Engineer: The binder covers a surface of strands, flanked by helices and loops, on a DUF985 domain-containing protein from Bifidobacteriaceae.

The target is: MSVALQDMSPYARSIVERLGLETHPEGGWYTRDWQSPHTDEASSRPLSSLIYFLLPEGDASAWHKVDADEVWLWHGPASVKLELGGSDETPESDESKRTVITLGSGITTDQADVTVSGHAVVPAGVWQRTVPGQGDALVSCVVSPGFVFDGFTLEQ

The starting minibinder, 94 residues long, is: SRERAERIAEAFAEVVRLGFTARELPNIPALGMLSERDLAEARARALGDPGSLASLLEEMVRDRARRFPWRVRDPEAQLDRVLADLERAIERRR

The two are predicted to dock like this:
């Protein structure tokens, strides 16, 4: 369940109000502000869709997968710890086997205990989630071909 | 214009009568800039009180243009695209 408006910082609440965000089934708050006017002929979906996605402090994206590639683009201010849980029927239960990407400003490429990147790609069919953050984070998410809820699966 | 707003409402109502669900409506490209909540409200309005649909849809598009001016620089052109995309969706479904 998404963090409620009355539980948000004033900053997070102002973002919800300014962008007209609404709760997402996975957690967090989102709105789509664009999708490609061009259609992928094979799927009859837009070539891509784009949302703002807000994760207020203590909120998280629950384990889910989508039937298309998803790009996370980080805007801050808090970092986001994204976990990938493989492509099986359920997400990888062994924390040590998950791929972990920290979305943030301190980009690292080697030798670090934690991978830090400004963006990440989650391949179609891969389980993904975030760890609840200690501050507010705003991202954009691109899904290609364009997002449809029929291709969206939450873990129970 | 009022004529365009009424044509958009008629087209949207026909899209709904043809069986598009709230989750399918974003697949119509020009509707993708409307929120999921707005599309669900517009769909319910088309089914229950279609006489007010024209003003609702126009205000939804104009409100999104105000919130995302970098996305929608010309609301009149966006309304034209909404009409064109709705008409194309009707043709493909029929």
């Amino acid at each position: 369940m998404s963090v409620a408006l009355q539980d948000m910082s004033p900053y997070a609440r102002s973002i919800v109000e300014r962008l007209g965000l609404e709760t997402h089934p996975e957690g967090g708050w989102y709105t789509r502000d664009w999708q490609s006017p061009h259609t992928d002929e094979a799927s009859s979906r837009p070539l891509s869709s784009l949302i703002y996605f807000l994760l207020p402090e203590g909120d998280a994206s629950a384990w889910h997968k989508v039937d298309a590639d998803e790009v996370w683009l980080w805007h801050g201010p808090a970092s986001v710890k994204l976990e990938l849980g493989g492509s099986d029927e359920t997400p990888e239960s062994d924390e040590s086997k998950r791929t972990v990407i920290t979305l943030g400003s301190g980009i690292t490429t080697d030798q670090a205990d934690v991978t830090v990147s400004g963006h990440a790609v989650v391949p179609a069919g891969v389980w993904q989630r975030t760890v609840p953050g200690q501050g507010d984070a705003l991202v954009s998410c691109v899904v290609s071909p364009g997002f449809v809820f029929d291709g969206f699966t939450l873990e129970q | 214009s009022r004529e365009r707003a009424e044509r958009i409402a008629e087209a949207f109502a026909e899209v709904v009568r043809l069986g598009f669900t709230a989750r399918e409506l974003p697949n119509i490209p020009a509707l993708g800039m409307l929120s999921e909540r707005d599309l669900a409200e517009a769909r319910a309005r088309a089914l229950g009180d279609p006489g007010s649909l024209a003003s609702l849809l126009e205000e939804m598009v104009r409100d999104r243009a105000r919130r995302f001016p970098w996305r929608v620089r010309d609301p009149e052109a966006q309304l034209d695209r909404v009409l064109a995309d709705l008409e194309r969706a009707i043709e493909r479904r029929r």

Analyst: Every structure and binding outcome here is computed rather than measured. Each round mutates the incumbent, the best design so far, and is compared with it.

Engineer: What does N27D do in the binder's second helix?

Analyst: It is predicted to be severely damaging. Asn27 only grazes target Gln35, Pro46 and Val148, and the variant cannot be placed reliably. The added charge may be unwelcome, but such light contacts don't explain so large a drop.

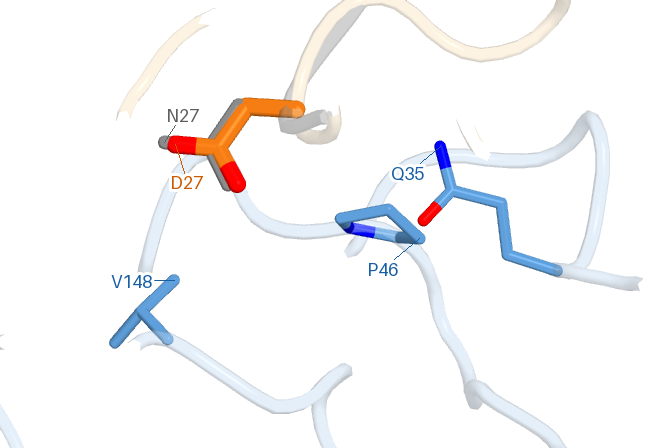
N27D overlaid on the earlier pose, with the old side chain gray, the new one orange and target Gln35, Pro46 and Val148 blue. Each close-up shows one of several predicted models, with close polar atoms joined by dashes; the text follows the consensus of the predictions, so the two can differ.

Engineer: And R71E, in the loop after the fourth helix?

Analyst: It ranks far lower. Arg71 lies against target Asp33 and Trp34 and forms a salt bridge with Asp33. With glutamate, no dependable binding mode emerges, plausibly because attraction turns into repulsion.

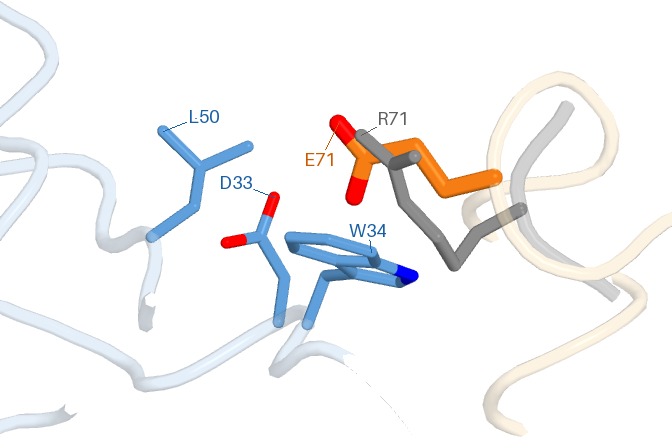
R71E with target Asp33, Trp34 and Leu50.

Engineer: What about R23F in the second helix with R67Q in the fourth?

Analyst: The pair is expected to hurt. Phe23 keeps arginine's contact with target Phe149. Gln67 rests against target Leu19 but loses Arg67's hydrogen bonds to the backbone of target Glu17 and Arg18. That loss may matter, though neither mutation is isolated.

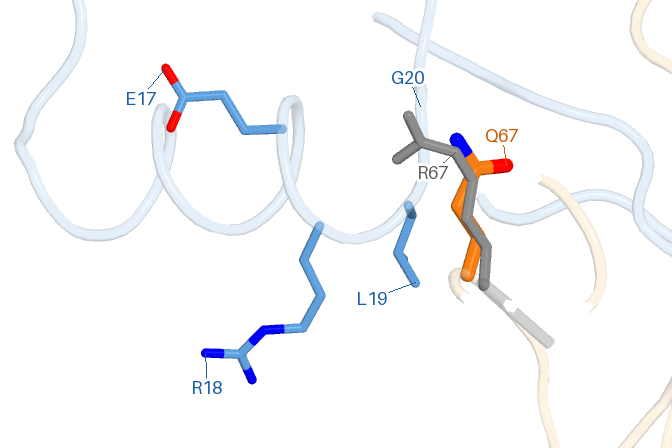
R67Q with target Glu17, Arg18, Leu19 and Gly20.

Engineer: Suppose R23Y comes with R92E, in the fifth helix?

Analyst: That is a poorer predicted binder. Tyr23 still meets target Phe149, and position 92 has no lasting target contact before or after, so the contacts leave the decline unexplained.

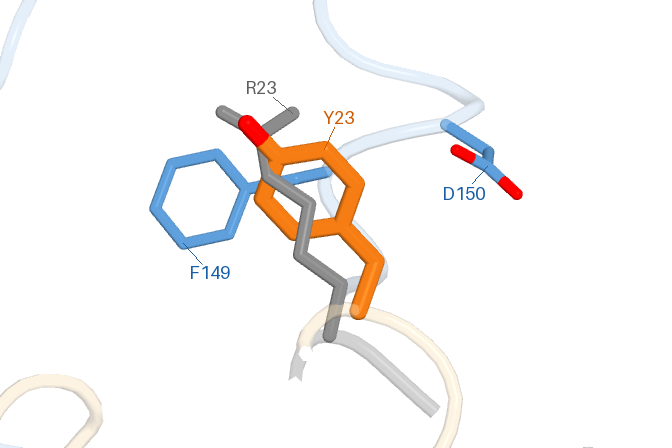
R23Y with target Phe149 and Asp150.

Engineer: How does R67Q fare alongside R92M?

Analyst: It is far inferior by the score, and its placement is uncertain. Arg92 has no steady partner on the target, so suspicion falls on losing Arg67's hydrogen bonds, although an indirect effect of Met92 remains possible.

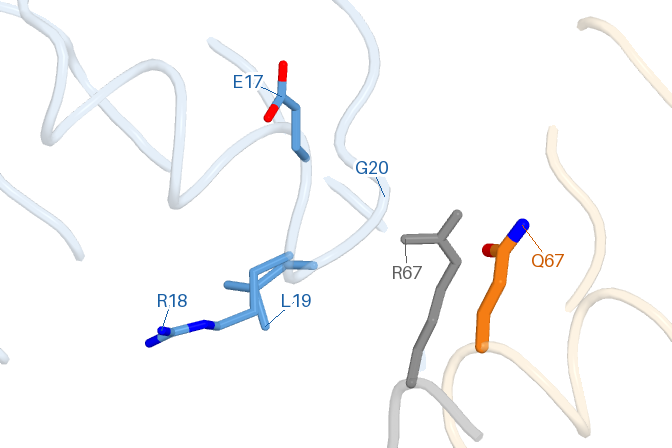
R67Q with target Glu17 through Gly20.

Engineer: What of L34Y, in the loop before the third helix, with R37N in that helix?

Analyst: Together they rank lower. Leu34's backbone hydrogen bond to target Arg32 fades to a light touch with tyrosine. Asn37 still hydrogen-bonds to target Glu22 but cannot keep arginine's salt bridge, and binder Glu36 loses its bridge to Arg32. New contacts from binder Met33 to target Asp33 and binder Ser35 to Glu22 apparently don't compensate.

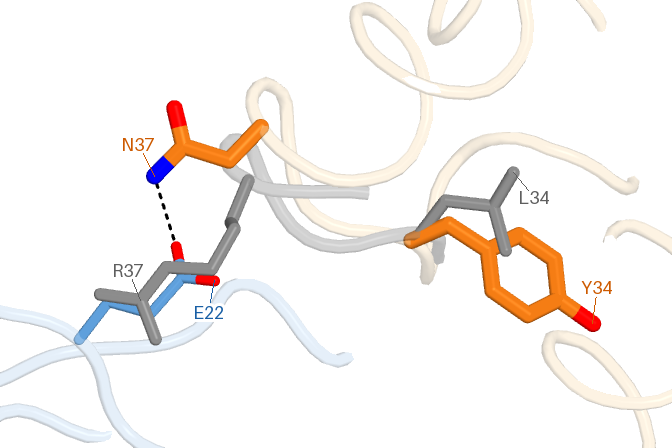
R37N and L34Y with target Glu22.

Engineer: And P29Q, in the loop after the second helix?

Analyst: It is expected to hurt badly. Pro29 nestles against target Pro37, whereas the variant has no trustworthy docked position. Proline's rigid ring may both shape the loop and supply a nonpolar contact that flexible, polar glutamine cannot match.

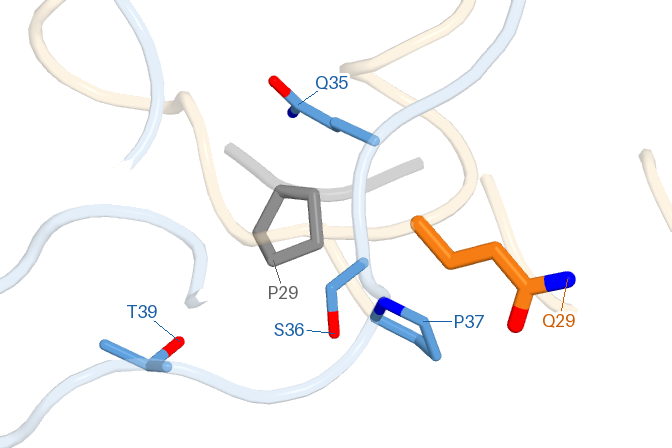
P29Q overlaid on the earlier pose, with target Gln35, Ser36, Pro37 and Thr39.

Engineer: What happens when R23F joins E36Q, in the third helix?

Analyst: The combination is predicted to be damaging. Phe23 stays against target Phe149. Gln36 keeps its backbone hydrogen bond to target Glu22 but loses glutamate's contacts with target Tyr30, Phe149 and Arg32. Binder Pro29 leaves target Pro37, binder Arg37 loses its salt bridge to Glu22, and binder Glu24 nears the like-charged target Asp150. Despite new contacts at target Leu19 and Gly20, this suggests a less favorable fit, attributable to neither mutation alone.

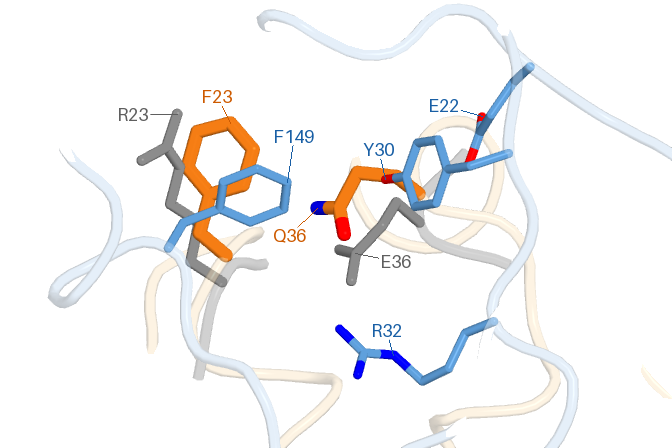
E36Q and R23F with target Glu22, Tyr30, Arg32 and Phe149.

Engineer: How about R64K in the fourth helix and F68Q in the following loop?

Analyst: They give a much poorer predicted binder, with no reliable arrangement on the target. Arg64 hydrogen-bonds to target Thr31 and the Arg32 backbone, while Phe68 sits against target Leu19, Asp33 and Tyr52. Lysine lacks arginine's branched donor group and glutamine lacks the ring, so either could be responsible.

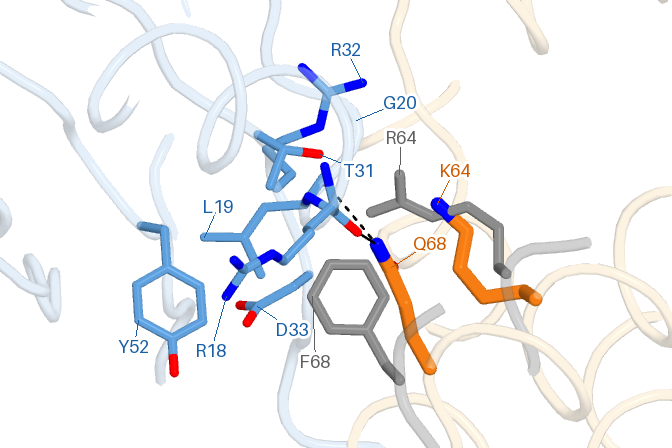
F68Q and R64K with target Leu19, Thr31, Arg32, Asp33 and Tyr52.

Engineer: What about the loop mutation M33W with R66W in the fourth helix?

Analyst: The variant is inferior by the score. Before and after, binder position 33 only brushes target Arg32 and Asp33, and position 66 skims target Arg18. Binder Glu36 now approaches target Glu22, so repulsion may contribute.

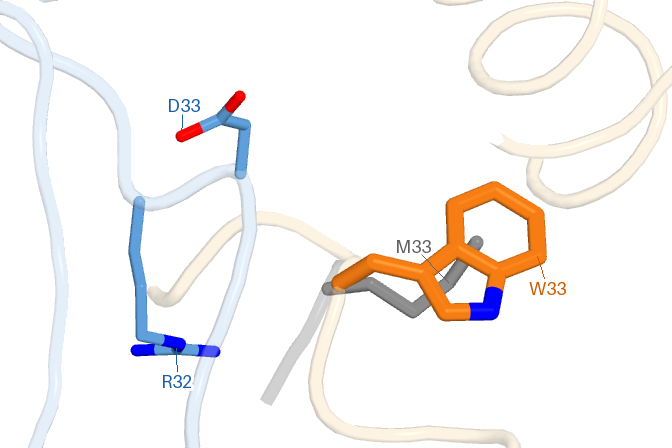
M33W with target Arg32 and Asp33.

Engineer: And E36Q together with R71N?

Analyst: This pair is predicted to be advantageous, and replaces the starting design as incumbent. Gln36 keeps contact with target Phe149, while Asn71 hydrogen-bonds to the side chain and backbone of target Asp33 and stays against Trp34. Binder positions 36, 37 and 71 all lose salt bridges, so well-placed neutral groups may serve better here. E36Q ranks lower when paired with R23F, but that doesn't isolate R71N as the cause.

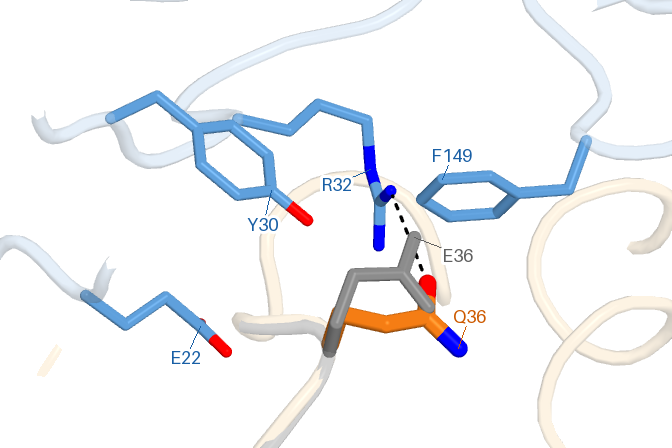
E36Q with target Glu22, Tyr30, Arg32 and Phe149.

Engineer: With both carried forward, what does the loop mutation W70Y do?

Analyst: It is expected to help, and joins the incumbent. Trp70 makes glancing contact with target Asp33, and Tyr70 has no persistent contact. A smaller ring might let the loop settle, but these contacts don't explain the gain.

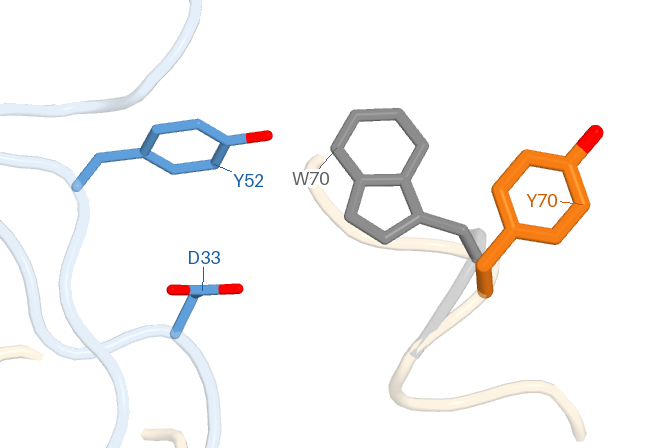
W70Y with target Asp33 and Tyr52.

Engineer: What about F68Y in the same loop?

Analyst: It ranks far lower. Tyr68 retains phenylalanine's contacts with target Leu19, Asp33 and Tyr52 and adds a hydrogen bond to the Leu19 backbone. However, binder Pro29 leaves target Pro37, and the incumbent's hydrogen bond from Gln36 to target Arg32 disappears. Accommodating the hydroxyl may shift the binder.

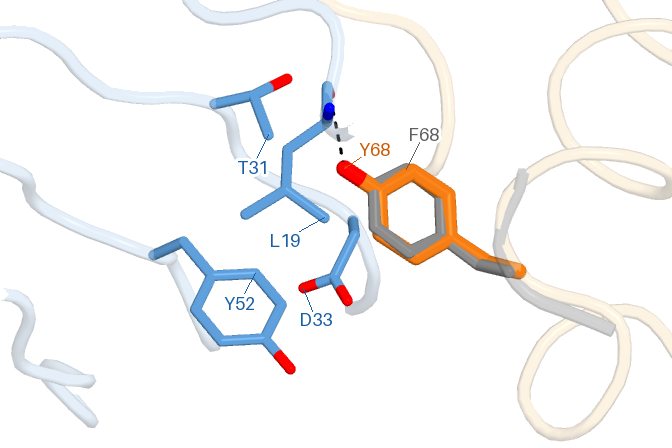
F68Y with target Leu19, Thr31, Asp33 and Tyr52.

Engineer: How do P26H in the second helix and L31N in the next loop fare?

Analyst: They are predicted to be strongly damaging. Pro26 rests on target Arg32 and makes a backbone hydrogen bond to target Gln35. His26 trades that bond for bonds to Arg32, which Asn31's backbone also engages where Leu31 hardly reaches. Other contacts form, including binder Arg37's salt bridge to target Glu22, but binder Gln36 loses its bond to Arg32. The rearrangement may cost more than it returns.

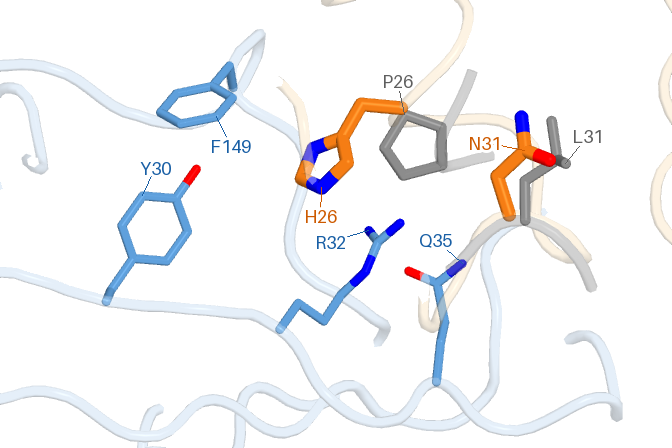
P26H and L31N with target Tyr30, Arg32, Gln35 and Phe149.

Engineer: And the loop mutations S35R and F68R?

Analyst: The result is far inferior by the score. Arg35 presses against target Glu22, which serine only grazes. Arg68 gains a salt bridge to target Asp33 and hydrogen bonds to target Thr31 and Leu19, but loses phenylalanine's contact with Tyr52. Binder Pro29 and Gln36 also part from target Pro37 and Phe149, respectively. Polar gains seem a poor exchange for that packing.

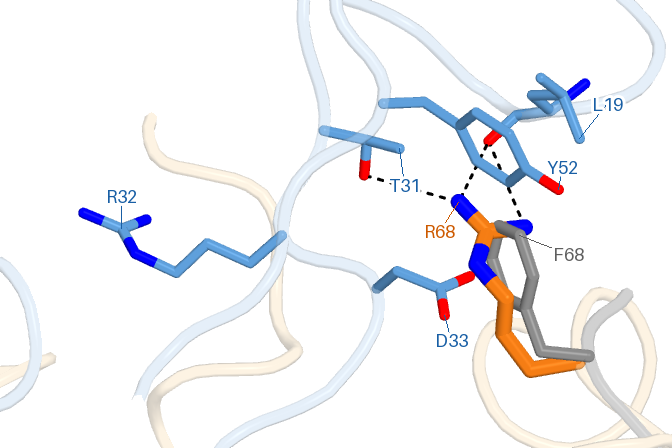
F68R with target Leu19, Thr31, Arg32, Asp33 and Tyr52.

Engineer: What does R23Y do with F68D?

Analyst: That is expected to hurt greatly, and no convincing complex emerges. In the incumbent, Arg23 meets target Phe149, and Phe68 covers target Leu19, Asp33 and Tyr52. Aspartate would remove the ring and put negative charge beside Asp33, a likely penalty, though R23Y may contribute.

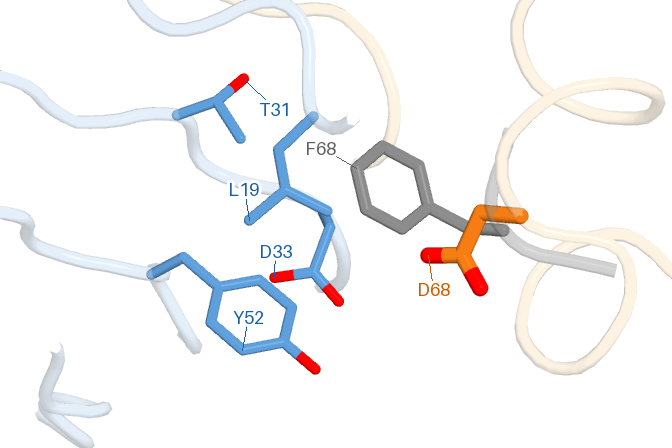
F68D overlaid on the earlier pose, with target Leu19, Thr31, Asp33 and Tyr52.

Engineer: Which design is best overall?

Analyst: The one carrying E36Q, W70Y and R71N. It is a far better predicted binder than the start, with a confidently modelled interface.

Its sequence is: SRERAERIAEAFAEVVRLGFTARELPNIPALGMLSQRDLAEARARALGDPGSLASLLEEMVRDRARRFPYNVRDPEAQLDRVLADLERAIERRR

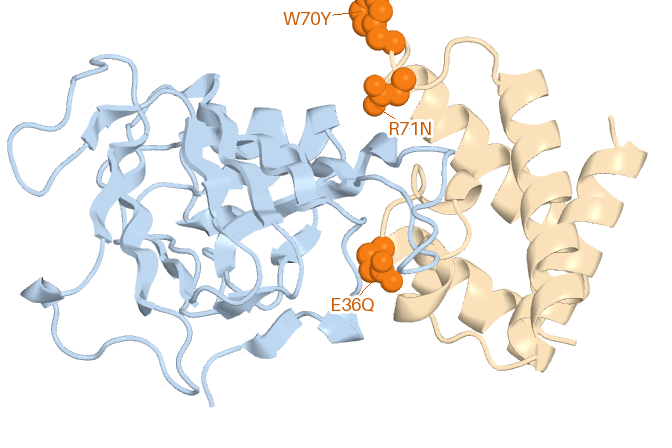
The final complex, with the target pale blue, the binder pale orange and the side chains changed by E36Q, W70Y and R71N as orange spheres.

Engineer: What does this target want from a binder?

Analyst: The predictions favor nonpolar rings at binder Phe68, against target Leu19, Asp33 and Tyr52, and at binder Pro29, against target Pro37. They favor neutral amides together at binder 36 and 71, hydrogen-bonding to target Arg32 and Asp33, plus tyrosine over tryptophan at 70.

On evidence from paired mutations only, they also favor keeping binder Pro26 and Leu34 beside target Arg32, and arginines at binder 23, 37, 64 and 67, which reach target Phe149, Glu22, Thr31 and the backbone of Glu17 and Arg18, respectively. They disfavor acidic side chains at binder 27 and 71, and even an added hydroxyl at 68. Extra hydrogen bonds or salt bridges appear to offer little when the existing fit is disturbed.